The starting design is an 85-residue minibinder that rests its first and third helices against a secretion system C-terminal sorting domain-containing protein from Neptunitalea chrysea. Every structure and outcome here comes from a model's prediction, and none from an experiment.

Target sequence: MNISQLHTPINYSSDCALGVDVVEGNQTIAVYPNPTSNFITIDTPMDIDYIELYDLTGRKLNTFYTGFEKLPLDCAKGTYLLKMYASVLETKKVVVR

Starting design: SSSSDAEEAMIDALQILASVKSKKELEKKKGEIVKLVSKLPKEQKKATVKALVNIKKNNEEDFKKEGLDDADELIKKLEKLAAES

Modelled complex:
Amino acid sequence: MNISQLHTPINYSSDCALGVDVVEGNQTIAVYPNPTSNFITIDTPMDIDYIELYDLTGRKLNTFYTGFEKLPLDCAKGTYLLKMYASVLETKKVVVR
Amino acid sequence: SSSSDAEEAMIDALQILASVKSKKELEKKKGEIVKLVSKLPKEQKKATVKALVNIKKNNEEDFKKEGLDDADELIKKLEKLAAES
Repeated sequence: MNISQLHTPINYSSDCALGVDVVEGNQTIAVYPNPTSNFITIDTPMDIDYIELYDLTGRKLNTFYTGFEKLPLDCAKGTYLLKMYASVLETKKVVVR
Repeated sequence: SSSSDAEEAMIDALQILASVKSKKELEKKKGEIVKLVSKLPKEQKKATVKALVNIKKNNEEDFKKEGLDDADELIKKLEKLAAES
């Protein structure tokens, strides 16, 4: 019986919304192509503050503030992590080949 | 297949730590990071722990801001795991 869930009384932000902008349950930032030869597109409705590129030794290789429609990675073949700062923080694996 | 599995475990551990943005999330994920690292061969275990230390260092301000003090405890545990192999 879900009585407590049926009657979330007087909750204009809905009771499960601890944080008004609850994510809609899918990834909010798309990165493609992946794998890539040299460029990626960051596809999201959010405003991106900046993106950090890390290698697998955990070193920060670059920070990007613009050019997200065609972002040049300019790095050796391998696997990298993109840490994307927007209204959410998201990290994605990117393969350069 | 086993070397591919080890590489994926290393990448997964790094991605998890880099993505953590709250104390609650770190509590949920720290056990998984330990499990992933524990399964790695000796040299990959050492390299992964060093990379995790570097990620924490490069994100120290974000970790402090989000109250992720437990990340230091996690790193200590991982360093011990790597030293024991």

In helix 1, the binder's Met10, Ile11 and Leu14 gather around target Leu56, in a loop, while Gln15, Ala18 and Ser19 hydrogen-bond to target strand residues Lys83 and Thr91. Helix 3 lies along target Thr57 and Gly58 and makes polar contacts with target Tyr54, Lys83 and Tyr85.

Each design is compared with the template, the best design so far, which changes only where stated. Substitutions are always in the binder, and target residues are marked as such.

What follows from Asn58 to Met and Asn59 to Lys, both in helix 3?

Prediction: The design is far inferior by the score, with no reliable pose. In the template, Asn58 hydrogen-bonds to the backbone of target Gly58, and Asn59 to target Tyr54, Lys83 and Tyr85. Methionine lacks the amide for such bonding, and lysine may be repelled by target Lys83.

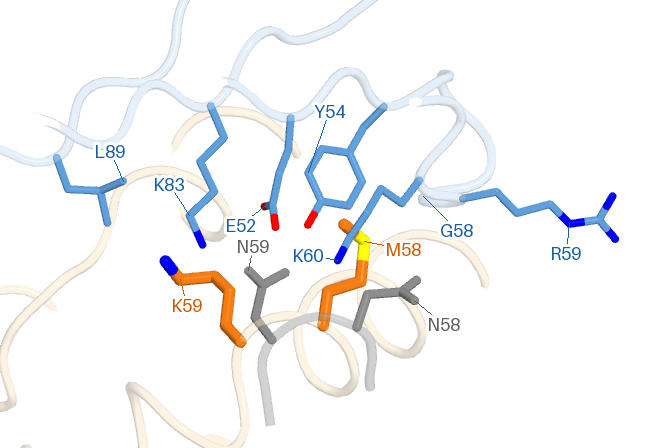
Asn58 to Met and Asn59 to Lys overlaid on the template's pose near target Tyr54, Gly58 and Lys83, with old side chains gray, new ones orange and target residues blue. Throughout, dashed lines are the polar contacts of just the one model drawn; the text follows the consensus of the predictions, so the two can differ.

How does a design fare with Leu14 to Ala, Gln15 to Lys and Ile55 to Met?

Prediction: It scores as far inferior, and its placement is uncertain. Alanine shortens the side chain that meets target Leu56, lysine replaces the amide bonded to target Thr91's backbone, and methionine offers a more flexible partner for target Gly58. Any of these could be responsible.

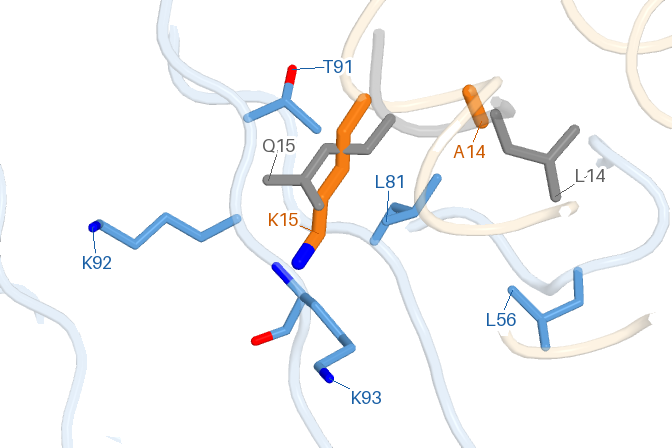
Gln15 to Lys and Leu14 to Ala, overlaid near target Leu56 and Thr91.

What about Leu14 to Gly, Lys21 to Arg and Ala51 to Gly?

Prediction: By the score this is far inferior, and no dependable pose emerges. The glycines remove side chains that touch target Leu56 and Thr57, and probably loosen both helices. Arginine preserves the charge of Lys21, a loop residue lying against target Leu89.

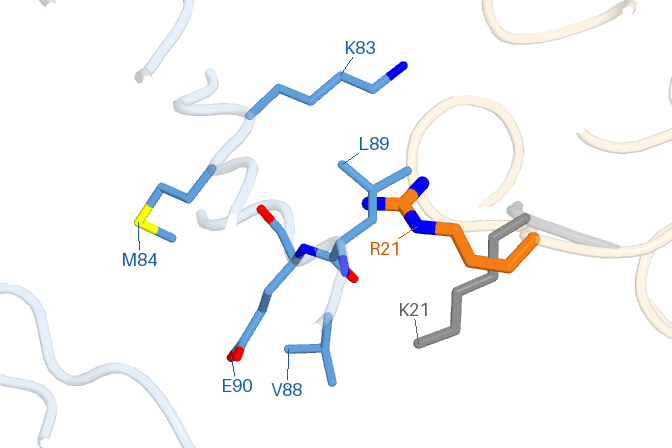
Lys21 to Arg, overlaid near target Leu89 and Glu90.

What comes of Asp12 to Asn, Ala18 to Ile and Val49 to Ala?

Prediction: The design is superior by the score and becomes the template. Ile18 keeps alanine's backbone hydrogen bond to target Lys83 and adds packing against target Leu81, Lys83 and Thr91. Covering these strand residues with a branched, nonpolar side chain plausibly helps, though the other substitutions, which make no lasting target contact, may contribute. Gln15 gains a further bond to target Thr91, while Asn59 loses its bond to target Tyr85 and Asp62 nears the like-charged target Glu52.

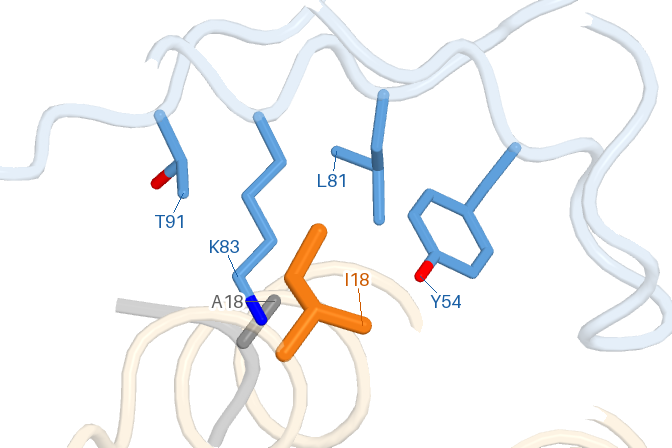
Ala18 to Ile beside target Leu81, Lys83 and Thr91.

How does helix 1 respond to Met10 to Phe, Gln15 to Ser and Ile18 to Phe?

Prediction: The score marks this design as far inferior. Serine appears too short to replace glutamine, losing the hydrogen bonds to target Thr91 and the packing on target Leu81. Phe18 trades packing on target Lys83 and Thr91 for target Tyr54 and Gly58. Phe10, like methionine, only grazes target Leu56.

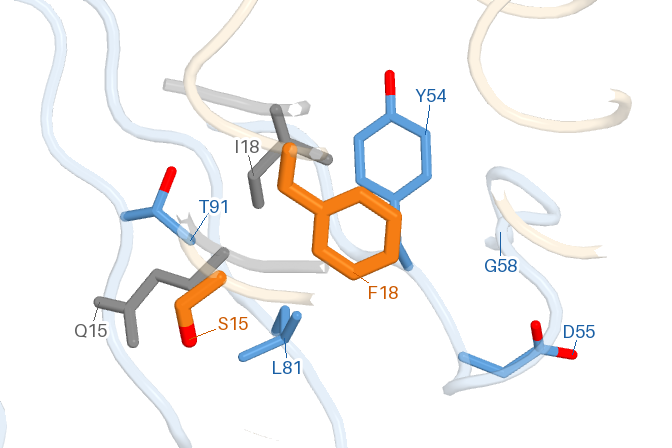
Ile18 to Phe and Gln15 to Ser near target Tyr54, Leu81 and Thr91, with the template overlaid on the new pose.

What is the effect of Met10 to Ile, Lys50 to Glu and Ala51 to Asn?

Prediction: The result is inferior by the score. Asn51, in helix 3, keeps alanine's contact with target Thr57 and adds packing and a hydrogen bond to the backbone of target Leu56. Ile10 and Glu50 give up light touches on target Leu56 and Thr57, respectively. These small losses do not clearly explain the decline.

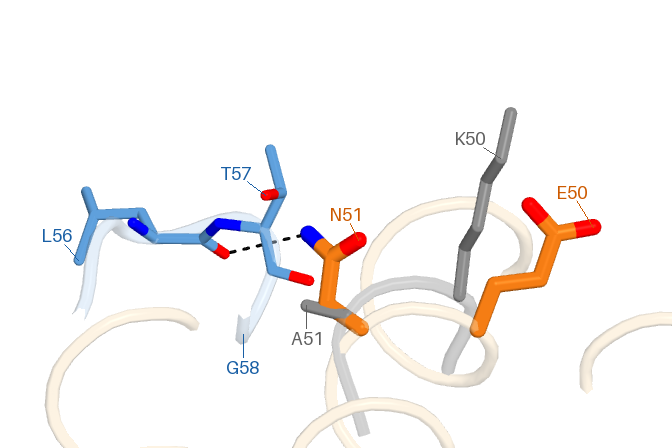
Ala51 to Asn and Lys50 to Glu beside target Leu56 and Thr57.

Where do Ile18 to Tyr, Asn54 to Lys and Asn59 to Tyr lead?

Prediction: They give a far inferior score and no trustworthy pose. In the template, Asn54 hydrogen-bonds to the backbone of target Thr57, and Asn59 to target Tyr54 and Lys60. Longer side chains may miss those partners, and tyrosine may fit poorly in Ile18's place on the strands.

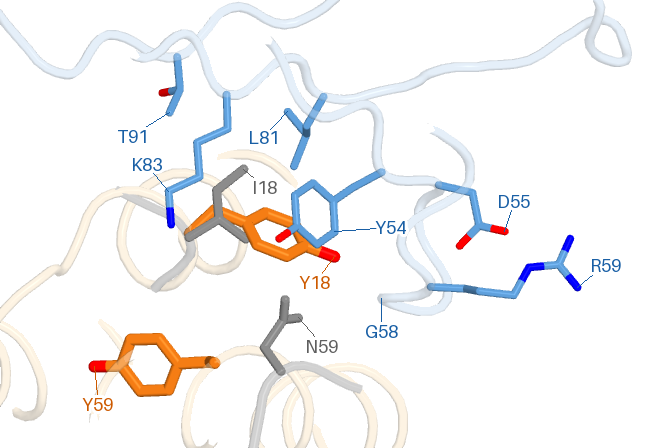
Ile18 to Tyr and Asn59 to Tyr, overlaid near target Tyr54, Leu81 and Lys83.

What happens with Ile18 to Gln, Val20 to Ile and Lys50 to Arg?

Prediction: This design is far inferior by the score. Gln18 hydrogen-bonds to target Lys83 and leans on target Tyr54, but abandons isoleucine's packing on target Leu81, Lys83 and Thr91, and Gln15 loses a bond to target Thr91. A polar group seems a poor exchange for that packing. Ile20 newly brushes target Leu89, while Arg50, like lysine, just reaches target Thr57.

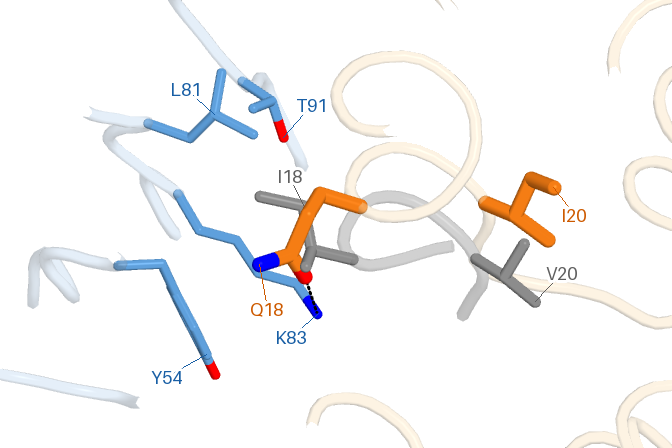
Ile18 to Gln and Val20 to Ile, with target Tyr54, Leu81 and Lys83.

How do Ser19 to Gly and Leu52 to Val compare with the template?

Prediction: The pair is superior by the score and is carried forward. Gly19 gives up serine's hydrogen bond to target Thr91 and only skims that residue and target Leu89. Nearby, Asn12 gains a hydrogen bond to target Lys93, and Gln15 packs against the same lysine. Removing a side chain may let helix 1 settle differently, but Val52, which has no regular target contact, could also matter.

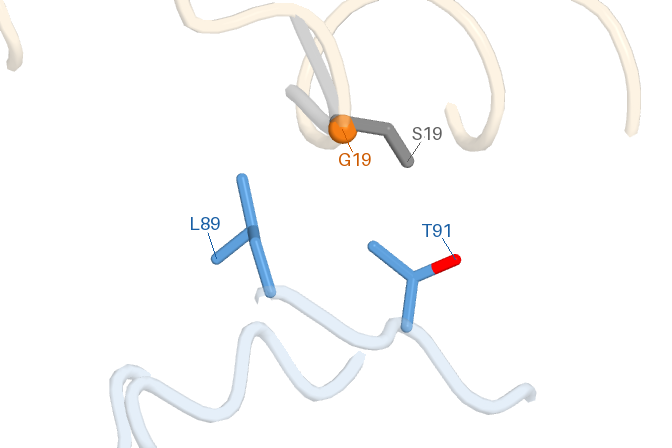
Ser19 to Gly beside target Leu89 and Thr91.

What do Glu8 to Asp and Asn54 to Leu do?

Prediction: They make the design far inferior by the score, and the pose moves. Leu54 rests on target Thr57, but its side chain cannot make asparagine's hydrogen bond to that backbone, which may have helped position helix 3. Asp8 makes faint contact with target Lys93. Ile18 and Ile55 find new contacts, but Leu14 leaves target Leu56, and Asn12 and Gln15 leave target Lys93.

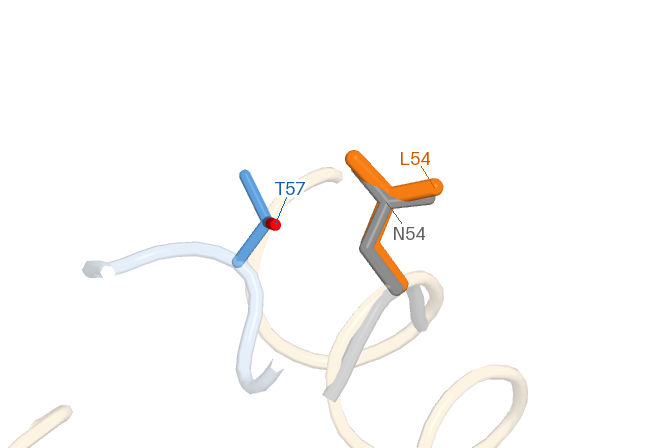
Asn54 to Leu beside target Thr57, with the template overlaid on the new pose.

What results from Glu8 to Arg, Gly19 to Met and Asn54 to Lys?

Prediction: The score is far inferior, with the binder's position unresolved. Methionine may crowd target Leu89 and Thr91, and lysine removes the amide bonded to target Thr57. Glu8 has no persistent target contact, though arginine there could be repelled by target Lys93.

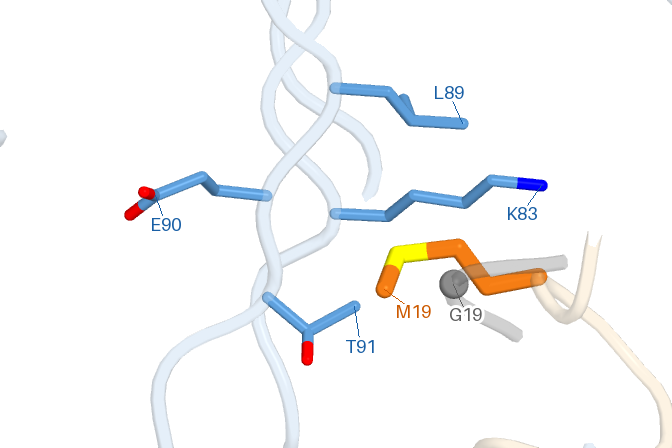
Gly19 to Met near target Leu89 and Thr91.

How does the interface take Gln15 to Phe, Ile18 to Leu and Ala51 to Tyr?

Prediction: The design comes out far inferior by the score and lacks a convincing pose. Phenylalanine cannot form glutamine's side-chain hydrogen bonds to target Thr91. Leucine branches differently from the isoleucine on target Leu81, and tyrosine may be too bulky where alanine meets target Thr57.

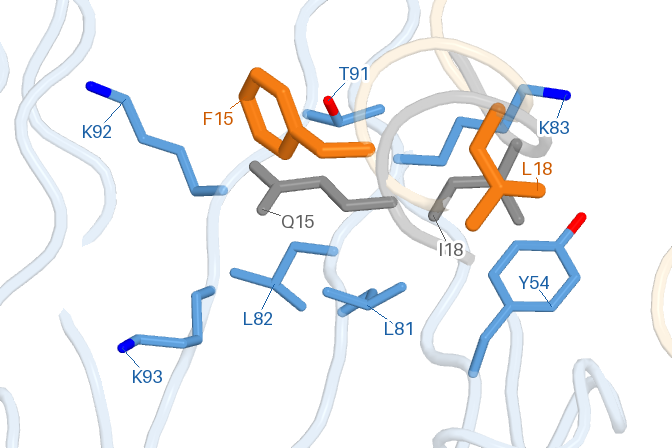
Gln15 to Phe and Ile18 to Leu near target Leu81 and Thr91.

What of Met10 to Phe, Ile18 to Ala and Asn54 to Gln?

Prediction: Far inferior by the score, this design has no settled pose. Alanine, as in the starting design, offers little to pack on the target's strands. Glutamine keeps an amide but may overshoot target Thr57's backbone, and phenylalanine replaces a marginal contact with target Leu56.

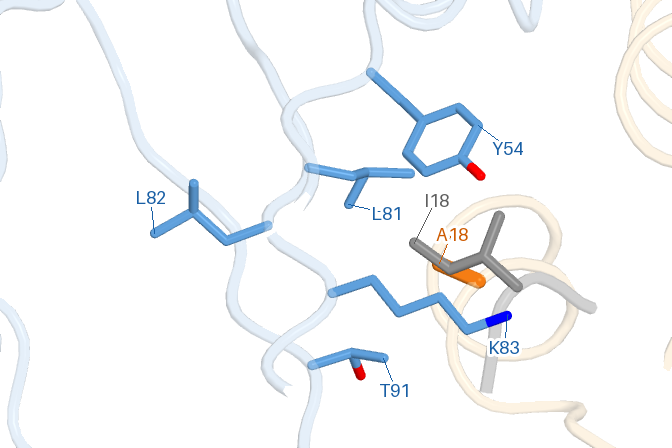
Ile18 to Ala, overlaid near target Leu81, Lys83 and Thr91.

What if Gln15 to Phe and Ile18 to Leu are joined by Ala51 to Gln?

Prediction: This too is far inferior by the score, with an uncertain placement. Using glutamine instead of tyrosine opposite target Thr57 brings no recovery. The shared helix 1 substitutions over target Leu81 and Thr91 are therefore suspect, although both replacements for Ala51 might simply be too large.

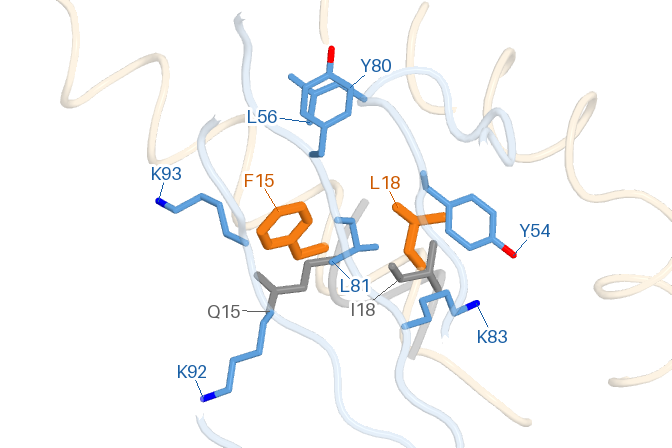
Gln15 to Phe and Ile18 to Leu near target Leu81, Lys83 and Lys93.

What changes with Leu26 to Phe, Leu68 to Ile and Lys77 to Leu?

Prediction: By the score the design is superior, and it takes over as the template. These positions, in helix 2, a loop and helix 4, have no sustained target contact before or after, so any benefit presumably comes through the binder's own packing. Asn59 gains a hydrogen bond and Asp62 a salt bridge to target Lys83. Asn12 and Gln15 lose their contacts with target Lys93, and Asn58 its backbone bond to target Lys60.

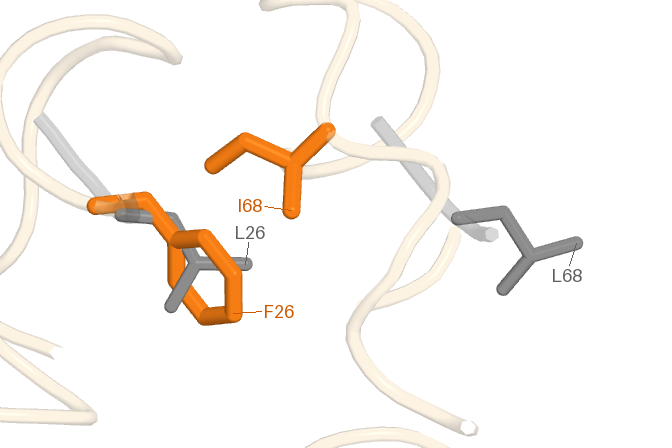
Leu26 to Phe and Leu68 to Ile, with no target residue near enough to draw.

How do Glu7 to Asp, Leu14 to Phe and Lys21 to Gln turn out?

Prediction: Together they are far inferior by the score. Phe14 spreads beyond target Leu56 to target Asp55, Gly58 and Leu81, Asp7 loses slight contact with target Leu56 and Thr79, and Gln21 stays on target Leu89. The ring may crowd the target's loop, but the contacts alone do not explain so large a drop.

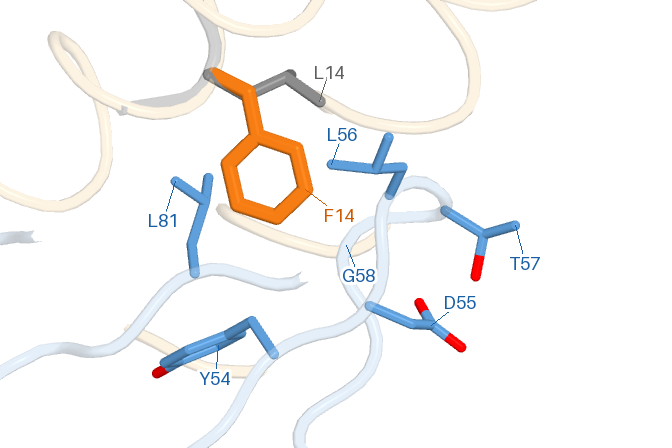
Leu14 to Phe among target Asp55, Leu56, Gly58 and Leu81.

What is the outcome of Gln15 to Tyr, Ile18 to Phe and Asp62 to Tyr?

Prediction: The score rates the design far inferior. Both helix 1 rings pack broadly on the strands, but position 15 retains only its bond to target Thr91's backbone, and position 18 loses its backbone bond to target Lys83. In helix 3, Tyr62 packs on target Tyr85 and Leu89, sacrificing the salt bridge to target Lys83 and the hydrogen bond to target Tyr85. Added packing apparently cannot replace these polar links.

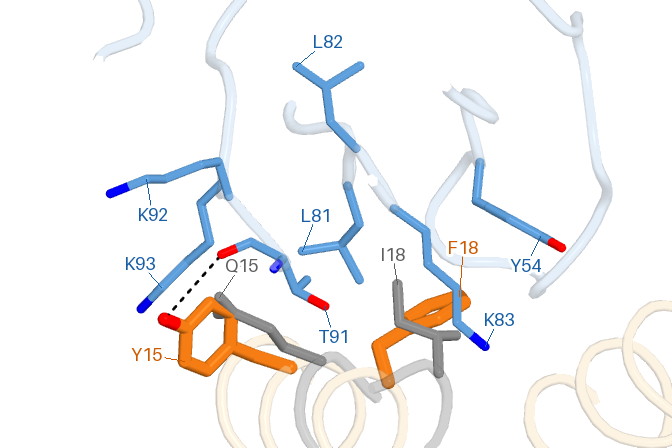
Ile18 to Phe and Gln15 to Tyr against target Leu81, Lys83 and Thr91.

What do Glu7 to Val, Met10 to Leu and Gly19 to Phe bring?

Prediction: They yield a far inferior score, and no pose can be trusted. Glu7 and Met10 sit at the fringe of target Leu56. Gly19 faces target Leu89 and Thr91, where a ring may lack room, as methionine may have earlier.

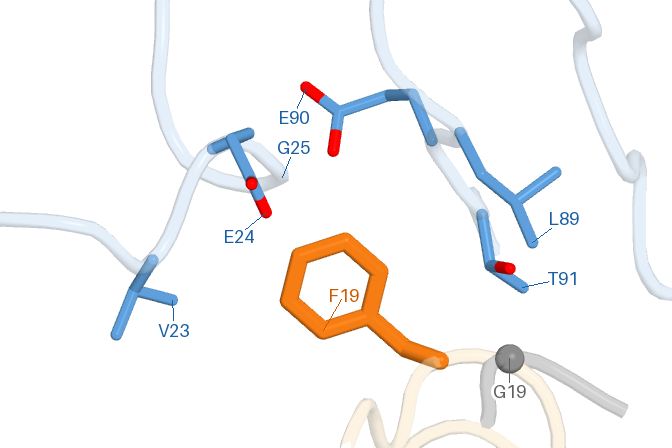
Gly19 to Phe near target Leu89 and Thr91.

How does a design do with Met10 to Tyr and Asn58 to Glu?

Prediction: It is roughly level by the score, so the template stays. Tyr10 turns a glancing contact into packing and a hydrogen bond to target Leu56's backbone. Glu58 swaps asparagine's bond to target Gly58 for bonds with target Lys60, and also packs on target Tyr54 and Arg59. Asn12 and Gln15 regain target Lys93. The contacts do not reveal why these additions bring no clear gain.

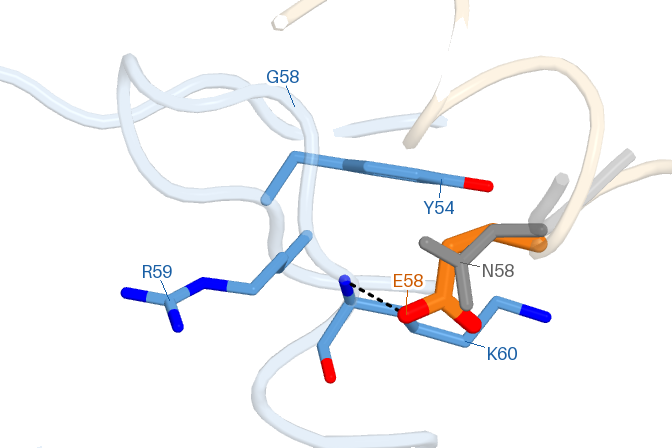
Asn58 to Glu beside target Tyr54, Arg59 and Lys60.

The best design overall carries Asp12 to Asn, Ala18 to Ile, Ser19 to Gly, Leu26 to Phe, Val49 to Ala, Leu52 to Val, Leu68 to Ile and Lys77 to Leu. It is far superior to the starting design by the score, and its interface is predicted with confidence.

Final design: SSSSDAEEAMINALQILIGVKSKKEFEKKKGEIVKLVSKLPKEQKKATAKAVVNIKKNNEEDFKKEGIDDADELIKLLEKLAAES

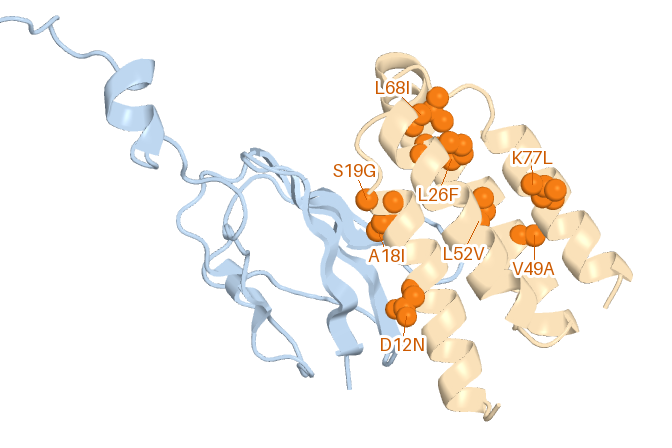
The final complex, with the target pale blue, the binder pale orange and side chains that differ from the start as orange spheres.

Because substitutions always came in groups, preferences at single positions are inferences. On helix 1, the predictions favor aliphatic Ile11 and Leu14 against target Leu56, Gln15 hydrogen-bonding to target Thr91, and branched Ile18 over target Leu81, Lys83 and Thr91. Position 19 seems best kept small, with Lys21 beyond it on target Leu89.

On helix 3, they favor a small Ala51 and nonpolar Ile55 along target Thr57 and Gly58, with Asn54 bonding to that loop's backbone. Asn59 and acidic Asp62 supply polar partners for target Tyr54, Lys83 and Tyr85. Position 58 accepts glutamate as well as asparagine, at least alongside Tyr10, and nonpolar changes away from the interface can also help.

The predictions disfavor designs with aromatic rings at binder positions 14, 15, 18 or 19, those that shrink Leu14, and those that replace Gln15, Asn54, Asn59 or Asp62, even when the new side chains touch more of the target.